Review of a minibinder against an Actinomycetota antibiotic biosynthesis monooxygenase

The binder covers a surface of this monooxygenase made up of a helical stretch, the loop that follows it and neighboring strands. Methionines and leucines offer nonpolar packing, small residues leave parts of the backbone within reach, and lysine and arginine supply positive charge. The structures here are all computed rather than measured, so every effect on binding is a prediction.

Target sequence: MSSTTILSHIRKGSSTMSKVAIWARIPLRPGVREEAAKALQVAIDNANGEEGTLLYILHENAADPDALFFYDLYADADALTAHSSGEGMKVLGGILKEFGAGRPEMQMLTPIIGKGL

Starting binder, 87 residues: DEIDNIAERVRKNGGKASVKVPYRKPGSDEVEELEIDVTKLGDNIVVSFFVQGYPVAIFAVKAKNAKDLAKLVREKIAKAKEFLDSQ

Co-folded model of the target and the binder:
Amino acid sequence: MSSTTILSHIRKGSSTMSKVAIWARIPLRPGVREEAAKALQVAIDNANGEEGTLLYILHENAADPDALFFYDLYADADALTAHSSGEGMKVLGGILKEFGAGRPEMQMLTPIIGKGL
Amino acid sequence: DEIDNIAERVRKNGGKASVKVPYRKPGSDEVEELEIDVTKLGDNIVVSFFVQGYPVAIFAVKAKNAKDLAKLVREKIAKAKEFLDSQ
Repeated sequence: MSSTTILSHIRKGSSTMSKVAIWARIPLRPGVREEAAKALQVAIDNANGEEGTLLYILHENAADPDALFFYDLYADADALTAHSSGEGMKVLGGILKEFGAGRPEMQMLTPIIGKGL
Repeated sequence: DEIDNIAERVRKNGGKASVKVPYRKPGSDEVEELEIDVTKLGDNIVVSFFVQGYPVAIFAVKAKNAKDLAKLVREKIAKAKEFLDSQ
């Protein structure tokens, strides 16, 4: 009996959708977090119009006051491409250039199981 | 070259490799550096593009083999440049 068979059954018991997730930390210039979060409402509004963007959530961490965090969830690879190749990406990029203090730290994630998947 | 060997570089570096290519917007004398991260994510490859540290475009693709990945990366470089040209 092989361990490959066991892992195959675990994946079959969860969603078979090929969703893609991104967790990103956006470093900010000192003291601008609240202002940056308000400006990013435009990016949230754009994402709300995107059928394949399932979640697009901005977070803060009190212990990390000069950063903001995005959790993004996309229906599939095409949805990620659609979000990241449209007018919304241009708007987001401009906001990050205004408030940011460097390159976002990004983790590309494959959702395995979870409520809301 | 670096793109032809991108699949091997991704494997050697634990699922991620980076490449930089020059970019010049039509009508401009200024040359910028288009930074490219190629990241393995299960059955997908995520190709991310940056200029001066800010994201320009992100694509998720499926490559059949190493040669196909190099081809897809070149195709997405061309697409990312089109996005930059239009801004």

At the outset, the binder's second and third strands meet the target from Arg103 to Leu109, with binder Glu35 and Asp37 forming salt bridges to that arginine. The fourth strand lies along the target's helical stretch, and the binder's C-terminal end reaches target Ser85 and Lys90. Each variant makes one or more substitutions in the incumbent, the best binder so far, and is judged against it.

Ala60Asn changes a fourth-strand alanine that rests against target Ala77. For binding to the target, the substitution is predicted to be strongly detrimental. The variant has no reliable placement on the target, so there are no new contacts to inspect. Possibly a site that suits a methyl group cannot accept a larger, polar amide. Ala60 stays.

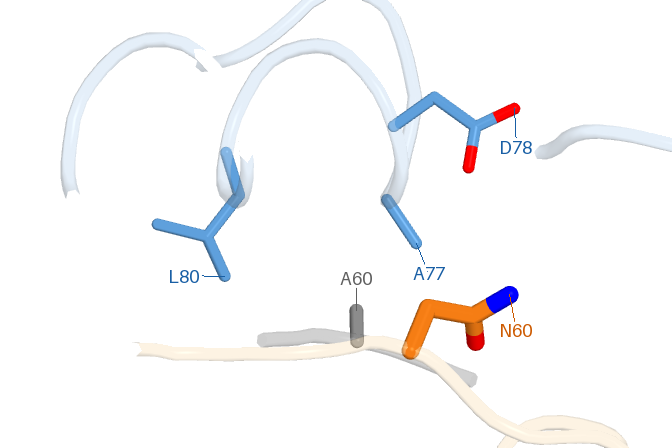
Ala60Asn beside target Ala77, Asp78 and Leu80, with the old side chain in gray, the new one in orange and target residues in blue. Dashes in these pictures mark polar contacts in a single prediction; some don't hold up in repeat predictions, and the text doesn't count them.

Gln87Asp alters the binder's terminal residue, which lies against target Lys90. Incorporating it is expected to boost affinity. The aspartate forms a salt bridge with that lysine, and binder Phe83 gains contact with target Gly86. Pairing the positive charge with a carboxylate instead of a neutral amide probably explains the gain. This variant becomes the incumbent.

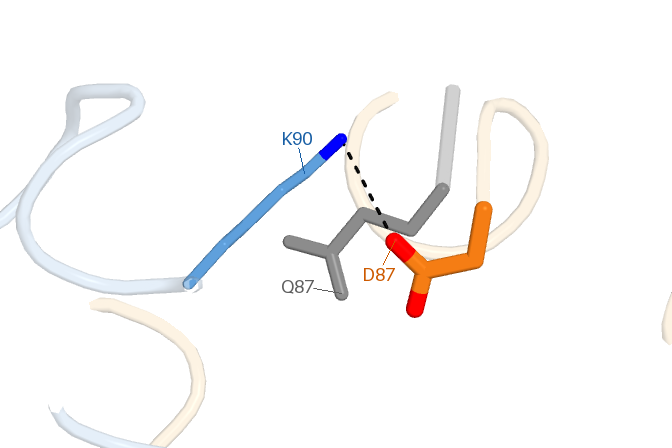
Gln87Asp beside target Lys90.

Leu41His replaces a second-strand leucine that nestles against target Val20, Met108 and Leu109. Modeled binding under this substitution is severely impaired. Histidine still touches target Met108 and hydrogen bonds to its backbone, but loses the other partners. The new bond apparently cannot repay the lost nonpolar packing, and Leu41 is retained.

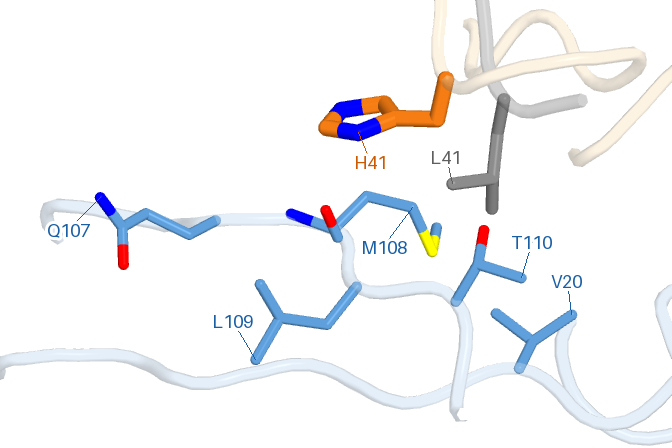
Leu41His with target Val20, Gln107, Met108, Leu109 and Thr110.

Gly42Asp and Phe50Glu come together. The glycine, in a loop, grazes target Thr110, while the third-strand phenylalanine lies on target Arg103 and Met106. Relative to the incumbent, the pair is predicted to be highly detrimental to binding. Binder Asp42 now packs against target Thr110, and binder Glu50 forms a salt bridge with target Arg103 but leaves Met106. Contacts around binder Ile58 also rearrange. Losing the aromatic ring may cost more than the charge pair returns, although the two substitutions cannot be separated here. Neither is kept.

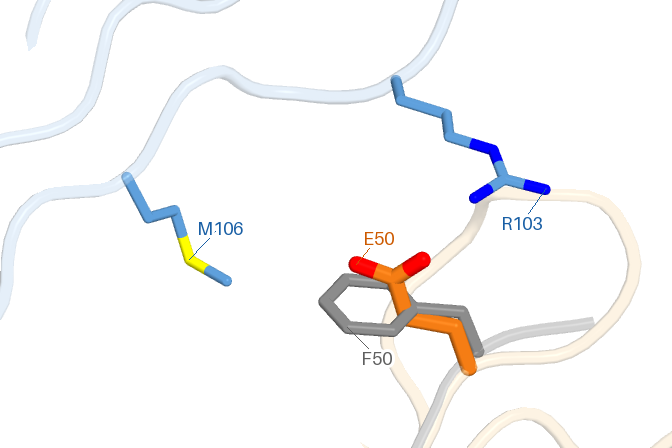
Phe50Glu with target Arg103 and Met106.

Asn44Tyr enlarges a third-strand residue that only brushes target Ala77. For binding to the target, the substitution is computed to be roughly neutral. Tyrosine makes fuller contact with the alanine, but this seems to add little. The incumbent stands.

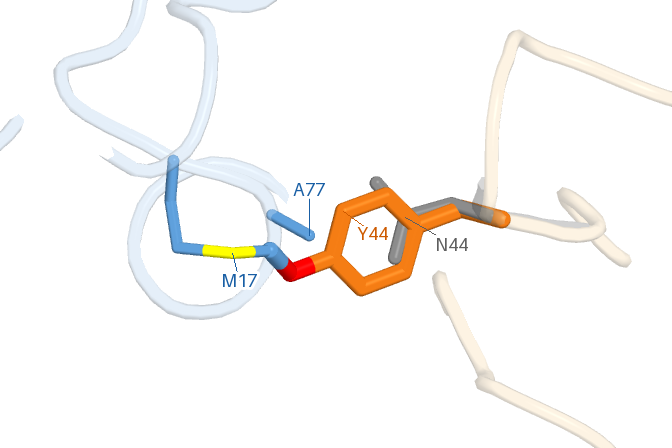
Asn44Tyr near target Met17 and Ala77.

Ala60Gln replaces the alanine that, in the incumbent, touches target Ala77 and hydrogen bonds through its backbone to target Thr81. Incorporating it is expected to reduce affinity sharply. As with asparagine, no dependable bound arrangement emerges. Both results suggest that a larger polar side chain obstructs the strand's close approach, and alanine remains.

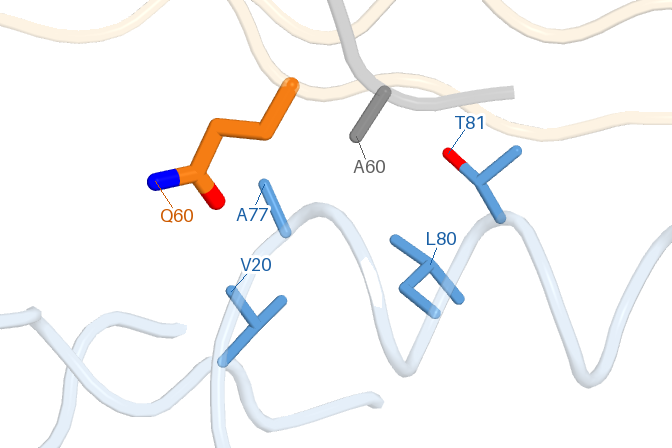
Ala60Gln with target Val20, Ala77, Leu80 and Thr81.

Leu41Tyr puts an aromatic ring where leucine meets target Val20, Met108 and Leu109. Predicted binding under this substitution is impaired. Of those partners, tyrosine holds only Met108, so a flat ring probably fits the patch less well than a branched aliphatic chain. The variant is set aside.

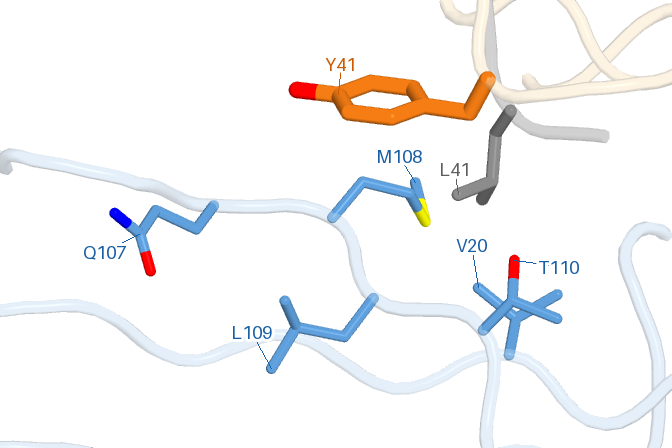
Leu41Tyr with target Val20, Gln107, Met108, Leu109 and Thr110.

Leu41Glu swaps the same leucine, with its nonpolar partners, for an acid. Relative to the incumbent, it is predicted to be detrimental to binding. Glutamate makes only glancing contact with target Met108. Elsewhere, binder Asn44 gains a hydrogen bond to target Thr110, and binder Pro55 loses target Pro104. A carboxylate is costly to strip of water and presumably gains little on this patch. Leucine stays.

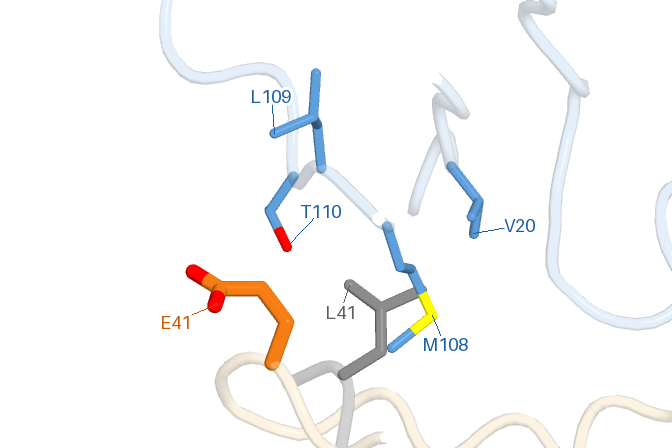
Leu41Glu with target Val20, Met108, Leu109 and Thr110.

Leu41Met and Pro55Ile change both that leucine and a fourth-strand proline seated against target Leu96 and Pro104. For binding to the target, the combination is computed to be strongly detrimental. Methionine preserves the contacts with target Val20, Met108 and Leu109, whereas isoleucine merely skims target Met89, Leu96 and Met106. The backbone-to-backbone hydrogen bond between binder Ile58 and target Ser84 is lost, though another hydrogen bond links the two. These changes point toward the proline substitution without isolating it. Both are dropped.

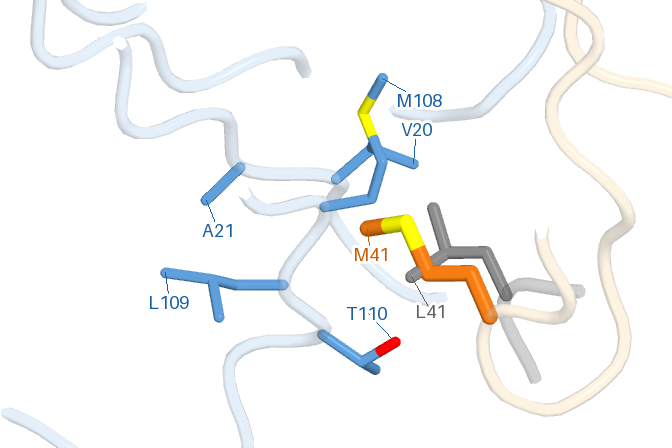
Leu41Met with target Val20, Ala21, Met108, Leu109 and Thr110.

Ala57Gly removes a fourth-strand methyl group that lightly touches target Ser84. Incorporating it is expected to reduce affinity. Glycine has no lasting target contact, binder Ile58 trades its bond to the backbone of target Ser84 for a different hydrogen bond to that residue, and binder Phe59 leaves target Ser85. Added flexibility here may unsettle the strand. The incumbent is unchanged.

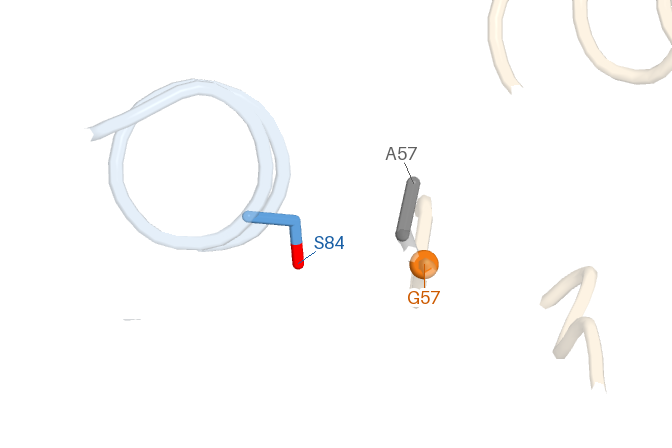
Ala57Gly beside target Ser84.

Leu41Arg and Ser86Trp replace the leucine on the nonpolar patch and a second-helix serine that hydrogen bonds to target Lys90. Modeled binding under the pair is severely impaired. The binder cannot be placed with confidence. A charge on the patch or a bulky ring in place of the serine could each be responsible, and neither is carried forward.

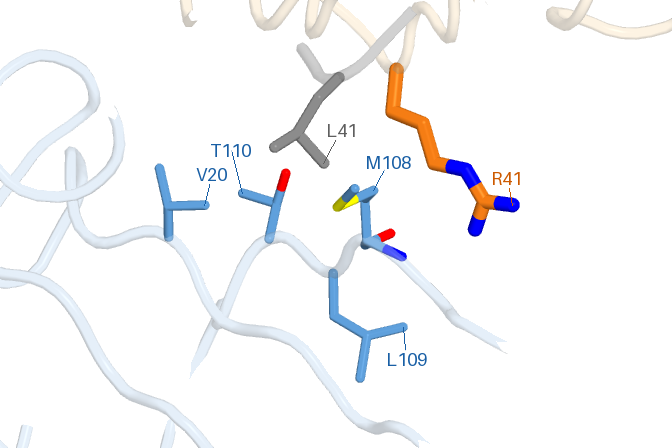
Leu41Arg, with the variant overlaid on the earlier design's pose, near target Val20, Met108, Leu109 and Thr110.

Pro55Ser changes only the proline that contacts target Leu96 and Pro104. Relative to the incumbent, it is predicted to be detrimental to binding. Serine makes faint contacts with target Met89, Gly93 and Pro104. Since isoleucine also sits loosely here, proline's compact ring and constrained backbone probably matter beyond simple hydrophobicity. Pro55 is kept.

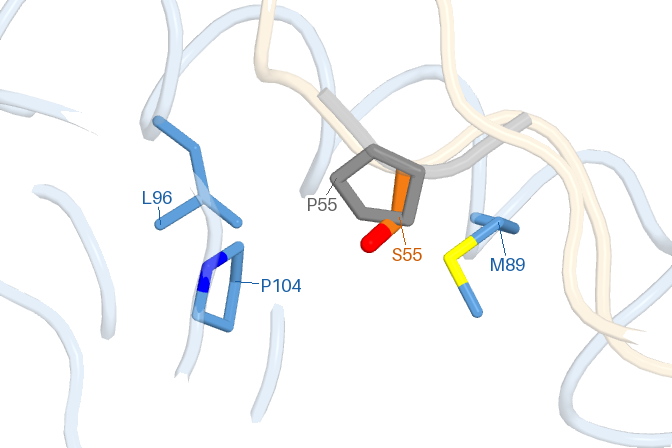
Pro55Ser with target Met89, Leu96 and Pro104.

Tyr54Trp enlarges a fourth-strand aromatic residue lying against target Leu96 and Lys97. For binding to the target, the substitution is computed to be detrimental. Tryptophan keeps both partners, and binder Ile58 gains target Met108, so the contacts do not explain the decline. Tyrosine stays.

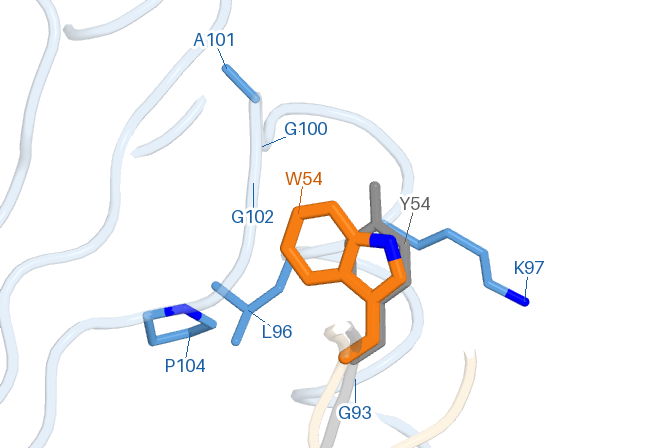
Tyr54Trp among target Gly93, Leu96, Lys97, Gly100, Ala101, Gly102 and Pro104.

Phe83Glu and Asp87Tyr alter a second-helix phenylalanine that touches target Gly86 and Lys90, along with the aspartate paired to that lysine. Incorporating both is expected to reduce affinity greatly. Glutamate only grazes target Ser85 and Lys90, while tyrosine rests on the lysine without a salt bridge. Binder Lys16 also comes near the like-charged target Arg103. Lost packing and less favorable charge interactions may both contribute, and the pair is discarded.

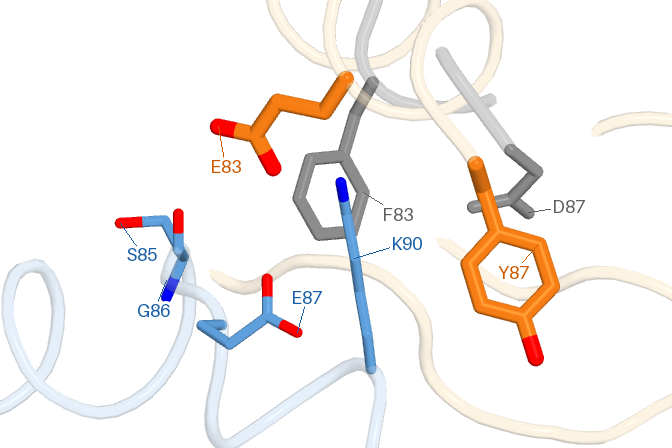
Phe83Glu and Asp87Tyr with target Ser85, Gly86, Glu87 and Lys90.

Ile58Gly removes a fourth-strand side chain that touches target Ser84, Met89 and Met106, at the position whose backbone bonds to that of Ser84. Predicted binding under this substitution is improved. Glycine keeps the backbone hydrogen bond while giving up the packing, and binder Thr39 gains contact with target Met108. Removing bulk may let the sheet settle more comfortably onto the target. The variant, carrying Gln87Asp and Ile58Gly, becomes the incumbent.

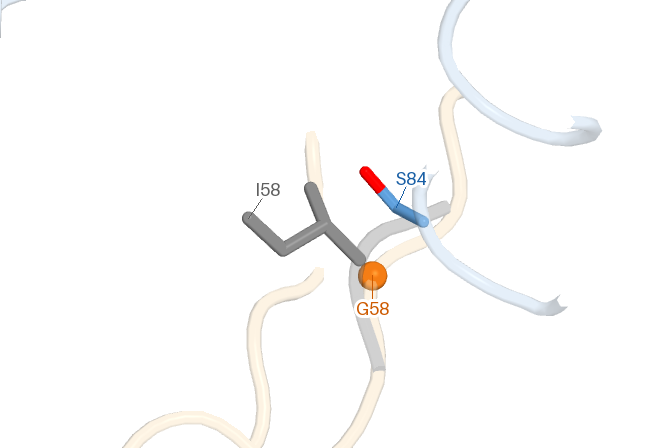
Ile58Gly beside target Ser84, with the old binder overlaid on the new pose.

Glu32Asp shortens a second-strand acid that has no persistent target contact. Relative to the incumbent, it is predicted to be about neutral for binding. Aspartate likewise stays clear of the target, so the result fits a conservative change outside the interface. Glu32 is retained.

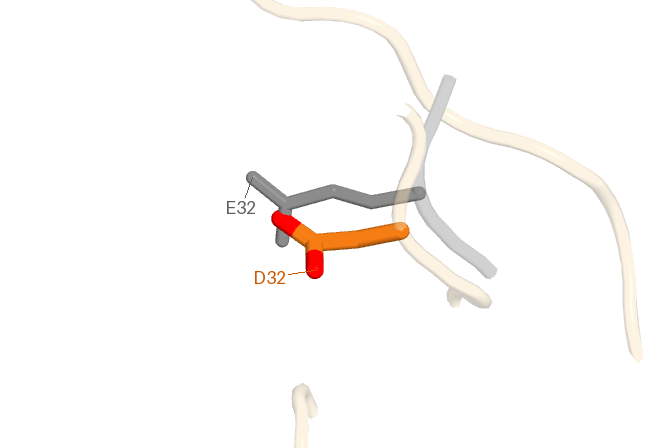
Glu32Asp, with no target residue near enough to be drawn.

Phe50Ile replaces the ring lying on target Arg103 and Met106 with a smaller, branched side chain. For binding to the target, it is computed to be strongly detrimental. Isoleucine scarcely reaches the arginine and loses the methionine, and the binder shifts. Its Tyr54 gains contacts with target Gly102 and Pro104, but its Pro55, Phe59 and Phe83 lose target Leu96, Ser85 and Gly86, respectively. The broad ring appears to hold the binder in position, a reading also consistent with the glutamate variant. Phe50 stays.

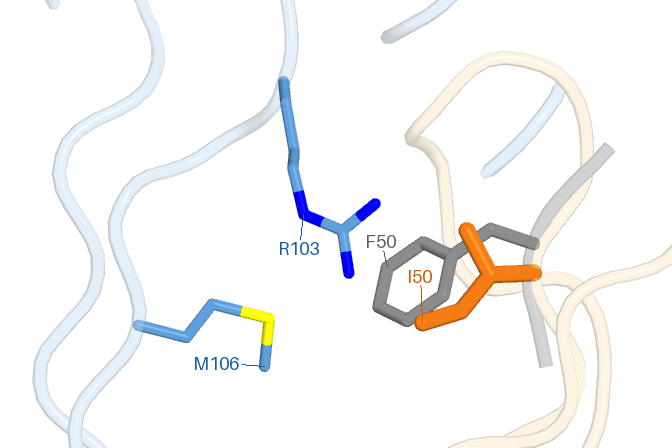
Phe50Ile with target Arg103 and Met106.

Ala57Met and Lys71Glu change an alanine that now brushes target Ser84 and Met89 and a second-helix lysine with no stable target contact. Incorporating them is expected to boost affinity. Methionine packs against target Ser85, while glutamate remains off the interface. The new packing is a plausible cause, but the charge reversal could act at a distance or through the binder's fold, so neither earns sole credit. Both enter the incumbent.

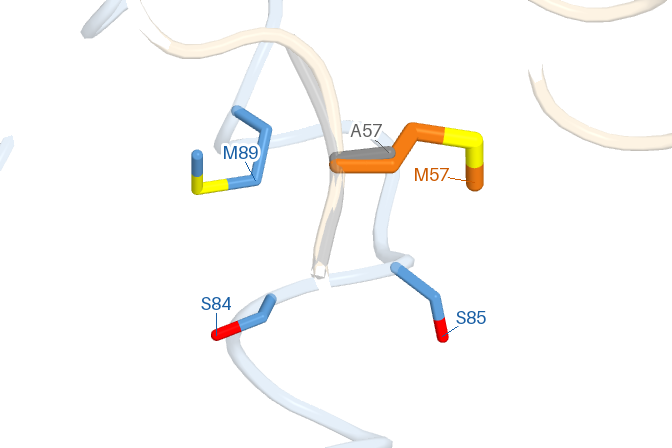
Ala57Met with target Ser84, Ser85 and Met89.

Phe83Ile and Asp87Gln replace residues that both lie against target Lys90, the aspartate also forming a salt bridge. Modeled binding under the pair is severely impaired. Neither new side chain holds a target contact, binder Met57 and Phe59 lose target Ser85, and binder Lys16 approaches target Arg103. Releasing the lysine seems to loosen the neighboring interface, though each substitution's share is unknown. The incumbent stands.

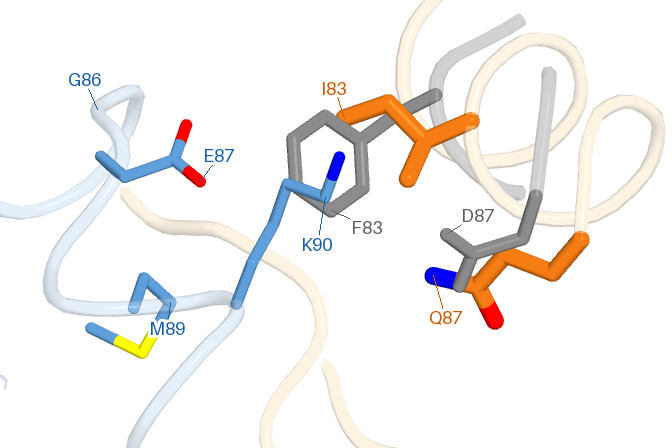
Phe83Ile and Asp87Gln with target Gly86, Glu87, Met89 and Lys90.

The best design overall carries Ala57Met, Ile58Gly, Lys71Glu and Gln87Asp. Its interface is modeled with confidence, and it is predicted to bind far better than the starting binder.

Final binder: DEIDNIAERVRKNGGKASVKVPYRKPGSDEVEELEIDVTKLGDNIVVSFFVQGYPVMGFAVKAKNAKDLAELVREKIAKAKEFLDSD

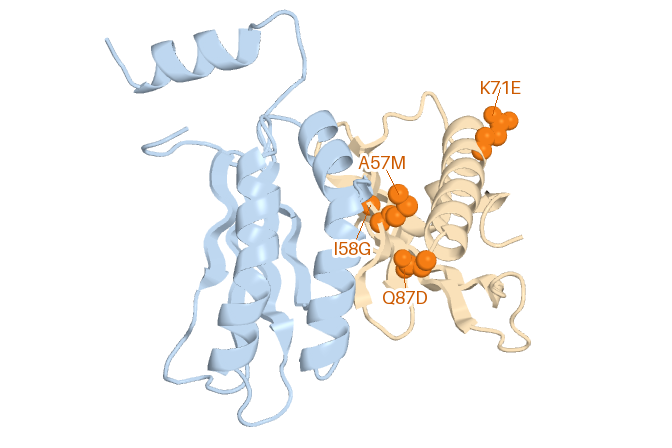
The whole final complex, with the target in pale blue, the binder in pale orange and side chains that differ from the start as orange spheres.

On the target's strands and adjoining loop, the predictions favor well-shaped nonpolar side chains: binder Leu41 on target Val20, Met108 and Leu109, and binder Phe50 across target Arg103 and Met106. Binder Thr39 and Val46 add packing on target Met108, while binder Glu35 and Asp37 pair with the arginine. Rings and charges at position 41 are disfavored, as is giving up the ring at 50. Methionine at 41 remains unresolved.

Along the binder's fourth strand, the predictions favor Tyr54 and Pro55 against target Leu96, and small residues at 58 and 60, where the backbone hydrogen bonds to target Ser84 and Thr81. Binder Phe59 and Met57 cover target Ser85, although the methionine's benefit is seen only alongside Lys71Glu. Tryptophan at 54, replacement of Pro55, glycine at 57 and amide side chains at 60 are best avoided.

Around target Lys90, the predictions favor an aromatic ring at binder position 83, a small hydrogen-bonding residue at 86 and an acid at 87. The salt bridge there appears to help, whereas variants elsewhere that gain a polar bond while surrendering nonpolar packing at 41 or 50 are predicted to bind more weakly.